Q: The target is large ribosomal subunit protein uL13, from Bacteria candidate phyla.

Target sequence: MTKQKQKPRQTFKIDAKGRILGRLAVEIANILRGKNKVEYVPNLDVGDSVLIYNVKDIVFTGRKLLQKKYYRHSTYPGGLKIETLKDVFFKNPGKVLFKAVSGMIPDNKLKNHMLKRLIIFPGEYDGQ

Starting nanobody, numbered sequentially along the chain: EVQLVESGGGLVQAGGSLRLSCVASGITVSDYAMAWYRQPPGNERDWVATIYDDLTSYADSVKGRFTVSRDNAKNTLYLQMNSLEPEDTATYYCWDQPHDIWGQGTLVTVSS

Structure prediction before any mutation:
């Protein structure tokens, strides 16, 4: 019987420039879930952190995906606001990536903990 | 419960400076990515700056003029805004990405 303390979490730093959204989101989700680890167990959160930057420069491979519609309630008269994925991505690329990754993580109590370890920089970052 | 409270907004002349504060409760700001967004009148919220640990990132429109920082002892996020332009007029919000929590906003008006 092997009893080990959980290893310290690592932070994977990923440049999103030129990366395809769907493939990138799968990679991120696997790291957050810890599926790449020998000690992976579905009911234990052994995943790592992901710092992803240049998210504004992610590439989309399908015209239909860029035309996907997003619906929001607005506070002004007229009510409903409709935006394409292209429009949402231009204004908040991090939200698009976050939603893509979130959709690839099973809905359970661990999901929120995993998503807290997803750090998104829309552009390049400065510092250490 | 997580709460974010922005302050420090006001009326300022073009070329002036303001420092915005975002006091957090229910979370420790040093543990998470924190961001500033702004919503110009009649427009959607736009990203301004993000800070995580000692790393920062800025929108091109504010790079060199705005500085995001934090004081971990006060659990407070700051946005120092210099060389303000009328285009910077907006309600400024702080945002806690993992909880998707926004503050109430603080209005900045830059007069020409």
């Amino acid at each position: 019987m092997t009893k080990q303390k959980q290893k310290p979490r690592q932070t994977f730093k990923i440049d999103a420039k030129g990366r395809i959204l769907g493939r990138l989101a799968v990679e991120i989700a696997n790291i957050l879930r810890g599926k790449n680890k020998v000690e992976y167990v579905p009911n234990l959160d052994v995943g790592d952190s992901v710092l992803i930057y240049n998210v504004k420069d992610i590439v989309f491979t399908g015209r239909k995906l860029l035309q996907k519609k997003y619906y929001r309630h607005s506070t002004y008269p007229g009510g409903l606001k409709i935006e394409t994925l292209k429009d949402v991505f231009f204004k908040n690329p991090g939200k698009v990536l976050f939603k893509a990754v979130s959709g690839m993580i099973p809905d359970n109590k661990l999901k929120n903990h995993m998503l807290k370890r997803l750090i998104i920089f829309p552009g390049e970052y400065d510092g250490q | 419960e997580v709460q974010l409270v922005e302050s420090g907004g006001g009326l300022v002349q073009a070329g002036g400076s303001l420092r915005l504060s975002c006091v957090a409760s229910g979370i420790t700001v040093s543990d998470y990515a924190m961001a500033w967004y702004r919503q110009p009148p009649g427009n959607e919220r736009d990203w301004v700056a993000t800070i995580y640990d000692d790393l920062t990132s800025y929108a091109d429109s504010v790079k060199g003029r705005f500085t995001v920082s934090r004081d971990n002892a006060k659990n407070t996020l700051y946005l120092q805004m210099n060389s303000l332009e009328p285009e910077d007029t907006a309600t400024y919000y702080c945002w806690d990405q993992p909880h998707d929590i926004w503050g109430q906003g603080t209005l900045v008006t830059v007069s020409s």

All structures and binding outcomes here are computed, not measured.

The first round is H99W in the binder's CDR3, where histidine rests against the target's K116. What happens?

A: The ranking stays about level. Tryptophan meets the same lysine, so the larger ring seems to add nothing useful. The starting design remains the reference, the best so far against which each change is judged.

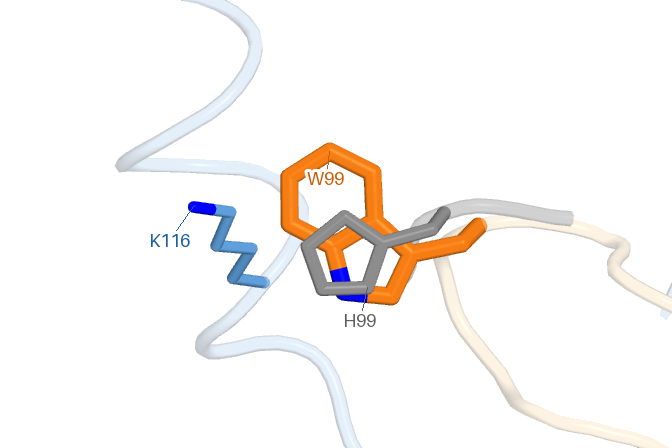
H99W beside the target's K116, with the old side chain gray, the new one orange and target residues blue. Dashes in these pictures mark polar contacts in a single prediction; the text follows the consensus of the predictions, so the two can differ.

Q: In CDR2, Y52 lies against the target's I119 and F121. What does Y52G do?

A: It makes little predicted difference. Glycine only grazes I119, and the pose shifts. The binder's W95 reaches the target's N92 and its P98 reaches the target's F98, while its Y37, E44 and L55 lose contacts with N92, K91 and Y125, respectively. These may cancel out, and the reference stays.

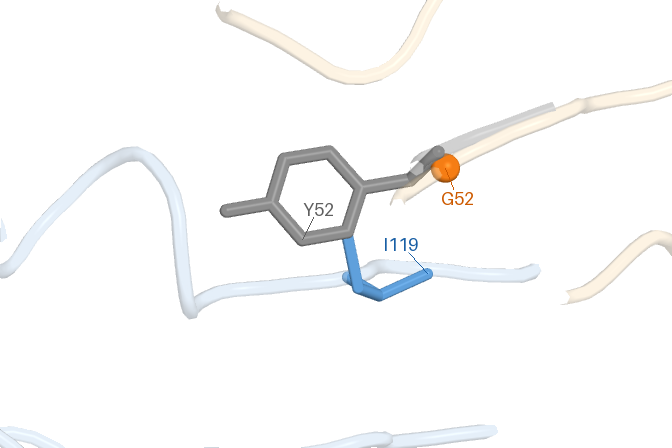
Y52G near the target's I119, with the old binder overlaid on the new pose.

Q: And Y52N, putting a small amide where the ring meets I119 and F121?

A: That is a large predicted loss. The complex cannot be modelled reliably, so there are no new contacts to interpret.

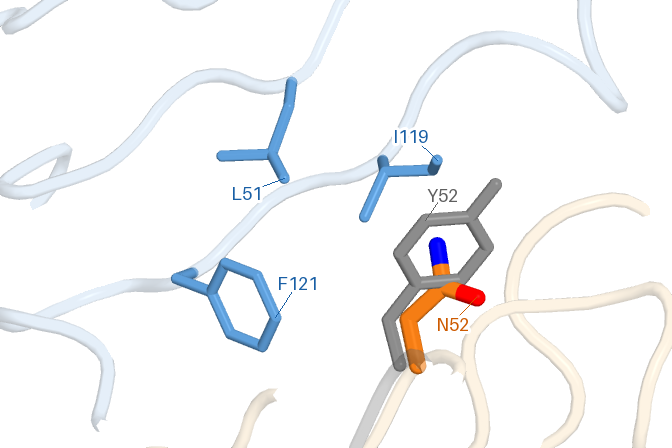
Y52N with the target's L51, I119 and F121.

Q: How about Y52L, which offers those same two residues a hydrophobic side chain?

A: It also ranks far worse, with no dependable placement. Since glycine is tolerated, losing the ring cannot be the whole explanation. Leucine and asparagine branch at the same carbon, and that shape may fit poorly here.

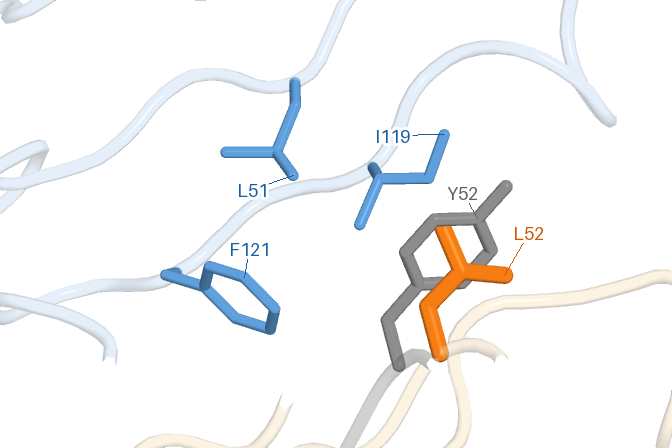
Y52L with the target's L51, I119 and F121.

Q: L55, also in CDR2, touches the target's F121, Y125 and G127. How does L55H fare?

A: It is a poorer predicted binder. Its position on the target is uncertain, which leaves the cause open.

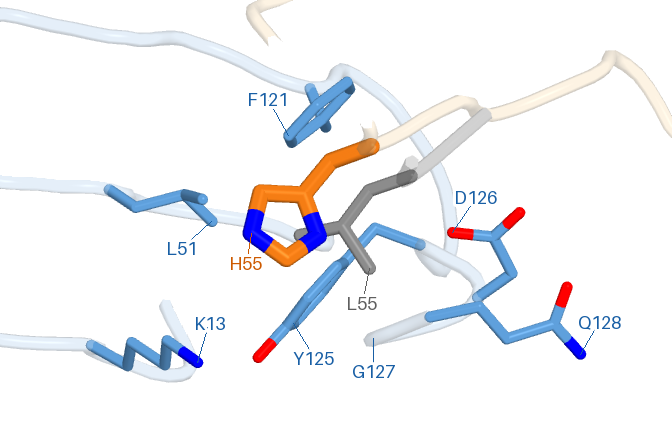
L55H with target residues including F121, Y125 and G127.

Q: In CDR3, P98 sits against the target's K116. What comes of P98M?

A: A large predicted gain, and this becomes the reference. Methionine contacts the target's F98, N112, L115 and K116. The binder's D31 forms a salt bridge with K116 and its W95 meets N92, although its Q97 loses a hydrogen bond to the I120 backbone. The long, flexible side chain may help, but so may freeing the loop from proline's rigid ring.

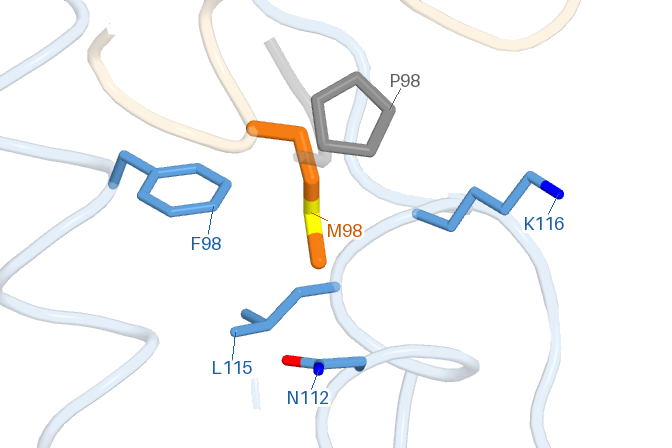
P98M with the target's F98, N112, L115 and K116.

Q: The binder's W95, in CDR3, now leans on the target's N92 and K95. What about W95Q?

A: It is predicted to bind more weakly. Glutamine just brushes N92. The binder's Y52 picks up F121, but its E44 loses a salt bridge to K91, and its Q97 loses contact with the target's F98 and the L118 backbone. The broad ring probably helps seat the neighbouring residues.

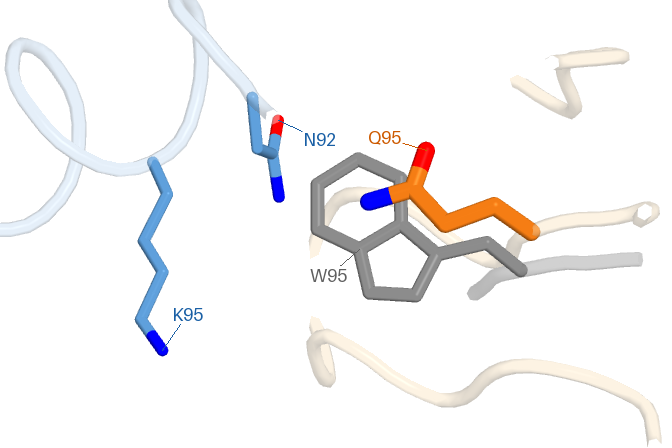
W95Q with the target's N92 and K95.

Q: The binder's M98 touches the target's F98, N112, L115 and K116. How does M98Y compare?

A: The two rank about equally, so methionine stays. Tyrosine keeps the contacts with F98, L115 and K116, and hydrogen-bonds to N112, including its backbone. The binder's Q97 regains its bond to I120 but leaves the target's F98, and the D31 salt bridge goes. It looks like an even trade.

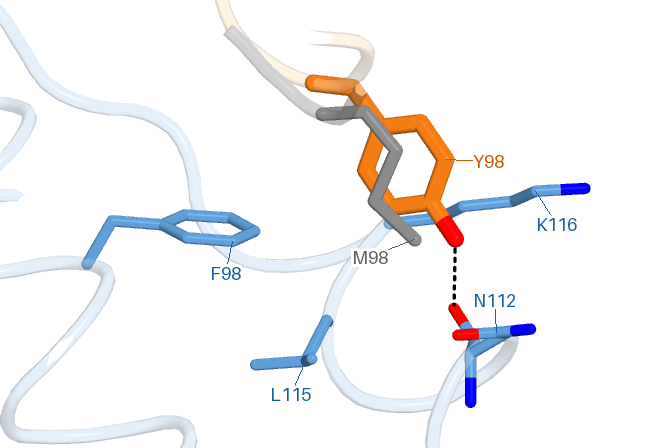
M98Y with the target's F98, N112, L115 and K116.

Q: With M98 in place, the binder's Y52 rests on the target's I119. What does Y52G do here?

A: This time it ranks better, and the reference now carries P98M and Y52G. Glycine makes only glancing contact with I119 and F121, while the binder's D53 settles against I119. Removing the ring may let CDR2 sit more comfortably, a benefit that seems to depend on the CDR3 sequence.

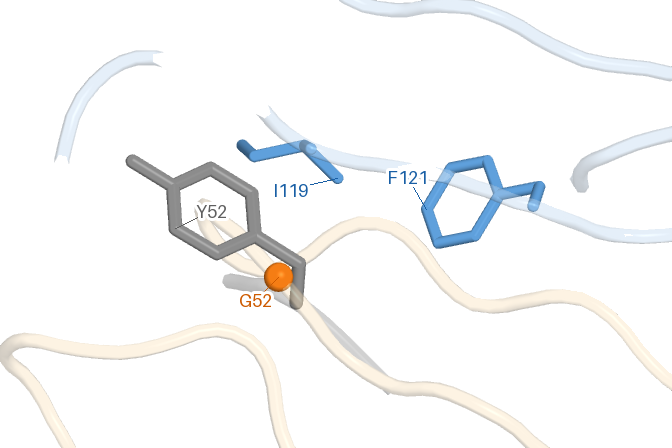
Y52G with the target's I119 and F121.

Q: S57 in CDR2 contacts the target's F121 and Y125 and hydrogen-bonds to the backbone of E124. What follows from S57M?

A: A far poorer predicted binder, with no trustworthy pose. Methionine lacks serine's hydroxyl and needs more room, and either could matter so close to the target's backbone.

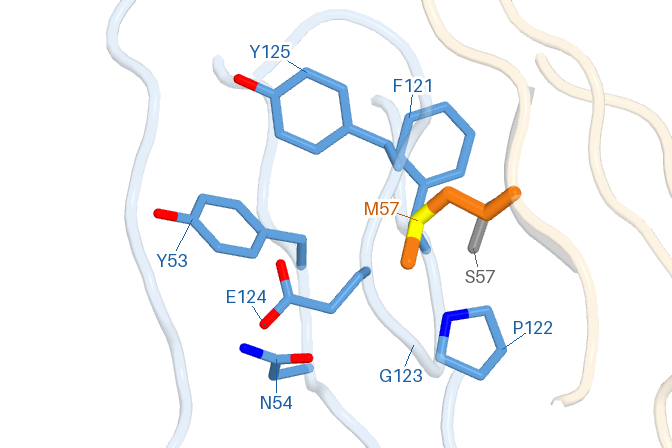
S57M overlaid on the earlier design's pose, with target residues including F121, E124 and Y125.

Q: In this reference, the binder's M98 lies against the target's N112, L115 and K116. What about M98S?

A: The ranking hardly moves, and the change is not kept. Serine only skims the target's F98 and L115. The binder's K63 gains a salt bridge to E124, with its like-charged D60 close by, while CDR2 loses its contacts with Y125 and D126. That so small a residue suffices suggests the earlier gain owes much to removing proline.

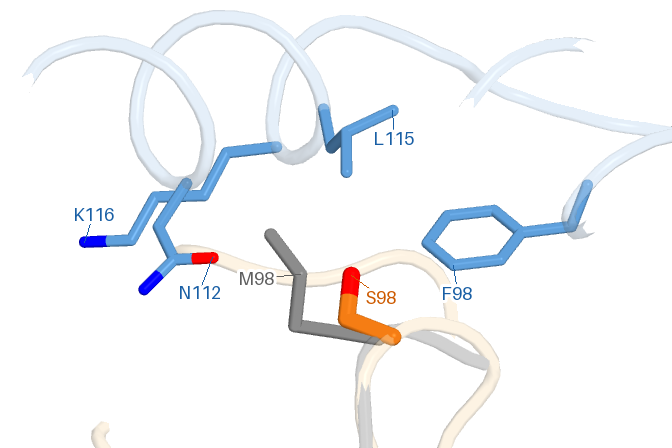
M98S with the target's F98, N112, L115 and K116.

Q: Q97 in CDR3 touches the target's F98 and I120 and hydrogen-bonds to the L118 backbone. How does Q97N turn out?

A: It is predicted to bind far more weakly. Asparagine keeps only the F98 contact, and a new one between the binder's A33 and I119 does not compensate. One carbon shorter, the amide probably cannot reach the backbone of the target's strand.

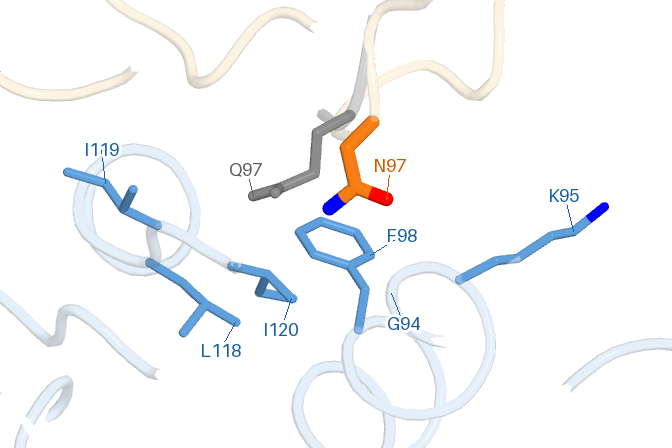
Q97N with target residues including F98, L118 and I120.

Q: And Q97L, placing a nonpolar side chain where glutamine meets F98, L118 and I120?

A: Another large predicted loss, this time without a reliable pose. Leucine's side chain cannot hydrogen-bond, so the two replacements together suggest that both glutamine's reach and its amide are needed.

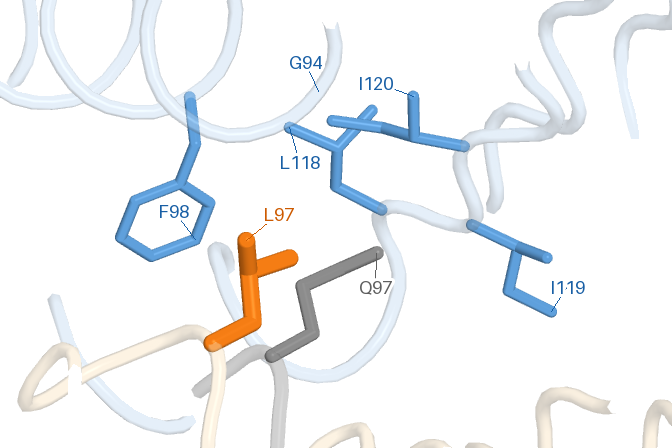
Q97L with target residues including F98, L118 and I120.

Q: D31 in CDR1 forms a salt bridge with the target's K116. What does D31E do?

A: The prediction is essentially unchanged, and D31 stays. Glutamate makes the same bridge, the flexible lysine presumably accommodating either length.

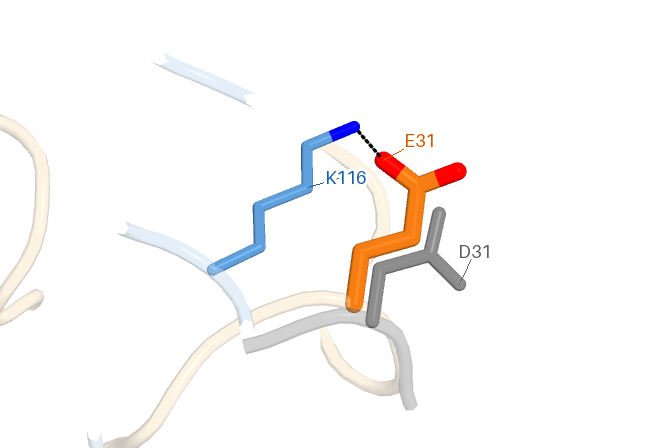
D31E with the target's K116.

Q: A33, also in CDR1, has no consistent target contact in the reference. What about A33T?

A: It is a better predicted binder and joins P98M and Y52G in the reference. Threonine lightly touches the target's L118, I119 and I120. The binder's K63 pairs with E124, which also has D60 nearby, and CDR2 lets go of Y125 and D126. The same rearrangement brings no gain with M98S, so threonine may help by filling a small gap beside the strand, though its faint contacts leave that uncertain.

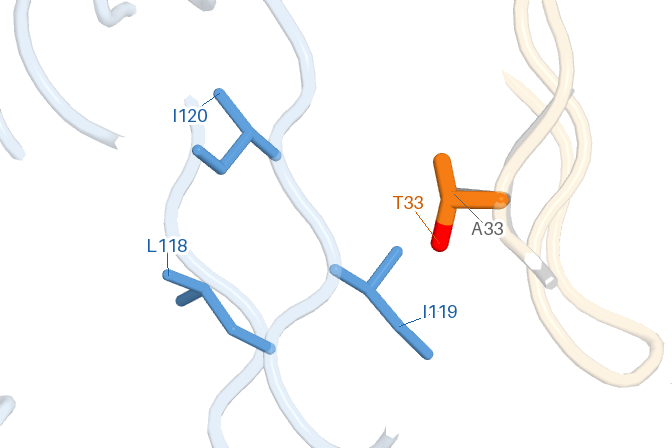
A33T with the target's L118, I119 and I120.

Q: The binder's L55 now rests on the target's F121. How does L55H fare in this setting?

A: It ranks about the same, so leucine stays. Histidine contacts the target's L51, F121 and Y125 and hydrogen-bonds to Y125, to no net benefit. Given its earlier loss, tolerance for histidine apparently depends on the surrounding residues.

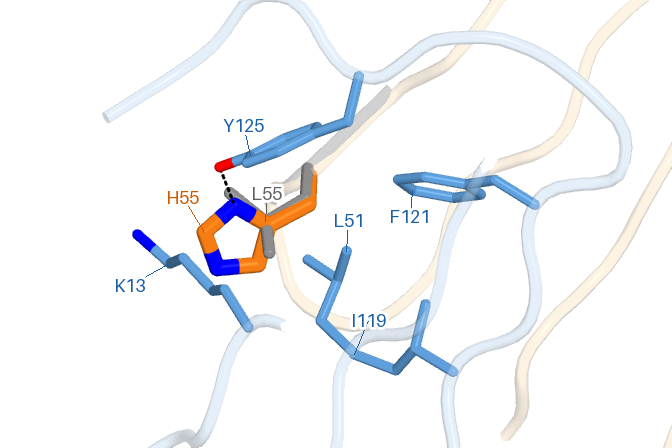
L55H with target residues including L51, F121 and Y125.

Q: D53 in CDR2 sits against the target's I119. What is the effect of D53E?

A: There is no clear predicted gain or loss, and it is not kept. Glutamate holds on to I119 and adds a hydrogen bond to the target's S49, which may be worth little more than the bonds to water it replaces.

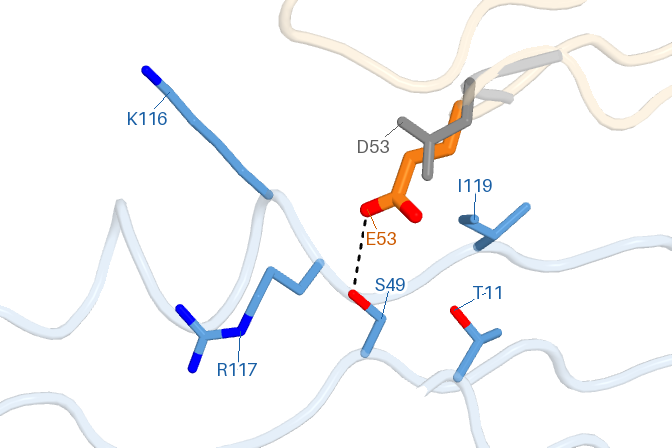
D53E with target residues including S49 and I119.

Q: T56 in CDR2 only grazes the target's F121. What about T56Y?

A: It ties with the reference, which stays. Tyrosine is just as marginal against F121, suggesting that this side chain points mostly away from the target.

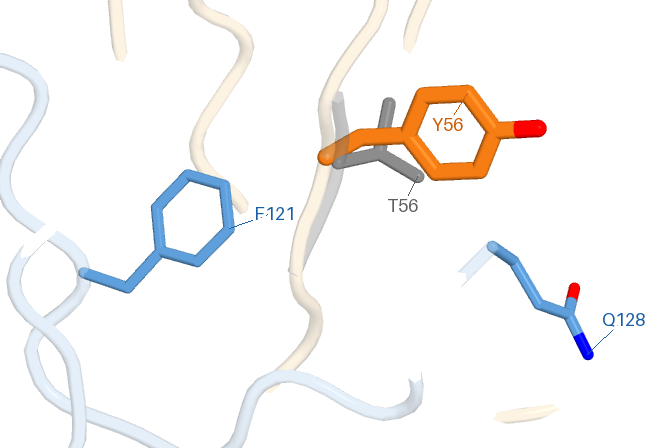
T56Y with the target's F121 and Q128.

Q: The binder's G52 makes faint contact with the target's I119. How does G52D compare?

A: It ranks worse. Aspartate takes over the I119 contact from the binder's D53. CDR2 regains contacts with Y125, D126 and G127, while the binder's D60 and K63 leave E124. A charge against isoleucine is probably costly, and aspartate shares the branched shape of asparagine and leucine.

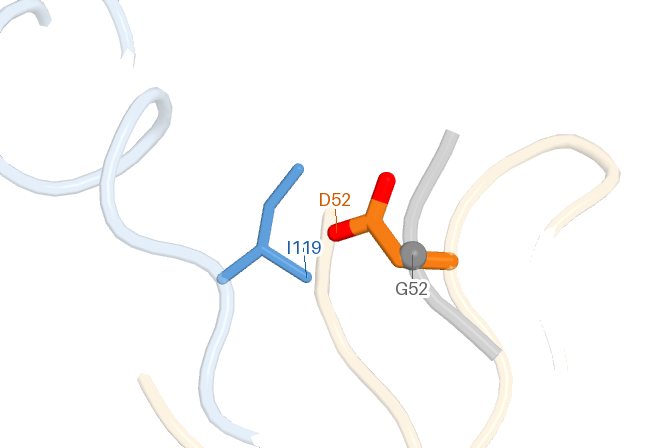
G52D with the target's I119.

Q: Which design is best overall?

A: The one carrying A33T, Y52G and P98M. It ranks far better than the start, and its interface is predicted with confidence.

Final sequence: EVQLVESGGGLVQAGGSLRLSCVASGITVSDYTMAWYRQPPGNERDWVATIGDDLTSYADSVKGRFTVSRDNAKNTLYLQMNSLEPEDTATYYCWDQMHDIWGQGTLVTVSS

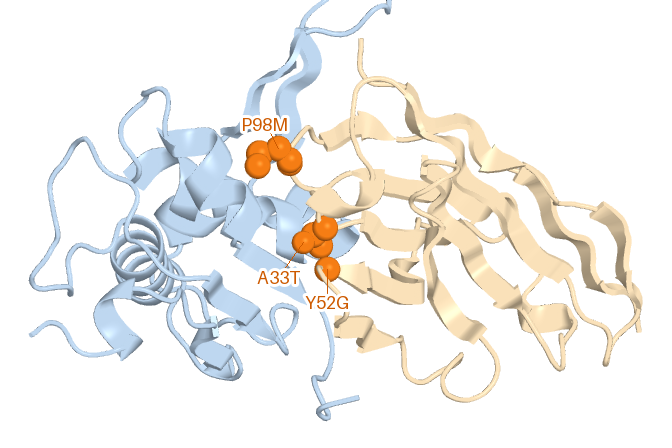
The final complex, with the target pale blue, the binder pale orange and the side chains at A33T, Y52G and P98M as orange spheres.

Q: What does this target want from a binder?

A: The predictions favor a binder that follows the target's strand from L118 to F121 and covers the helices beside it. In CDR3, they favor glutamine at 97 to reach the L118 backbone, and tryptophan at 95 against the target's N92 and K95. Binder position 98 accepts methionine, tyrosine or serine, with proline best avoided.

In the other loops, they favor small residues: threonine at 33 beside the strand, serine at 57 by the E124 backbone, and glycine at 52 once M98 is present. Either acid at 31 can pair with the target's K116. The binder's W47 against P122, T50 against F121, Y37 bonded to N92 and D100 paired with K95 also support the modelled interface, but their importance is untested.

The predictions disfavor asparagine, leucine or aspartate at binder position 52, methionine at 57, glutamine at 95, and a shorter or nonpolar residue at 97. Larger side chains at 53, 56 and 99 bring no predicted benefit, and added contacts alone do not ensure a better ranking.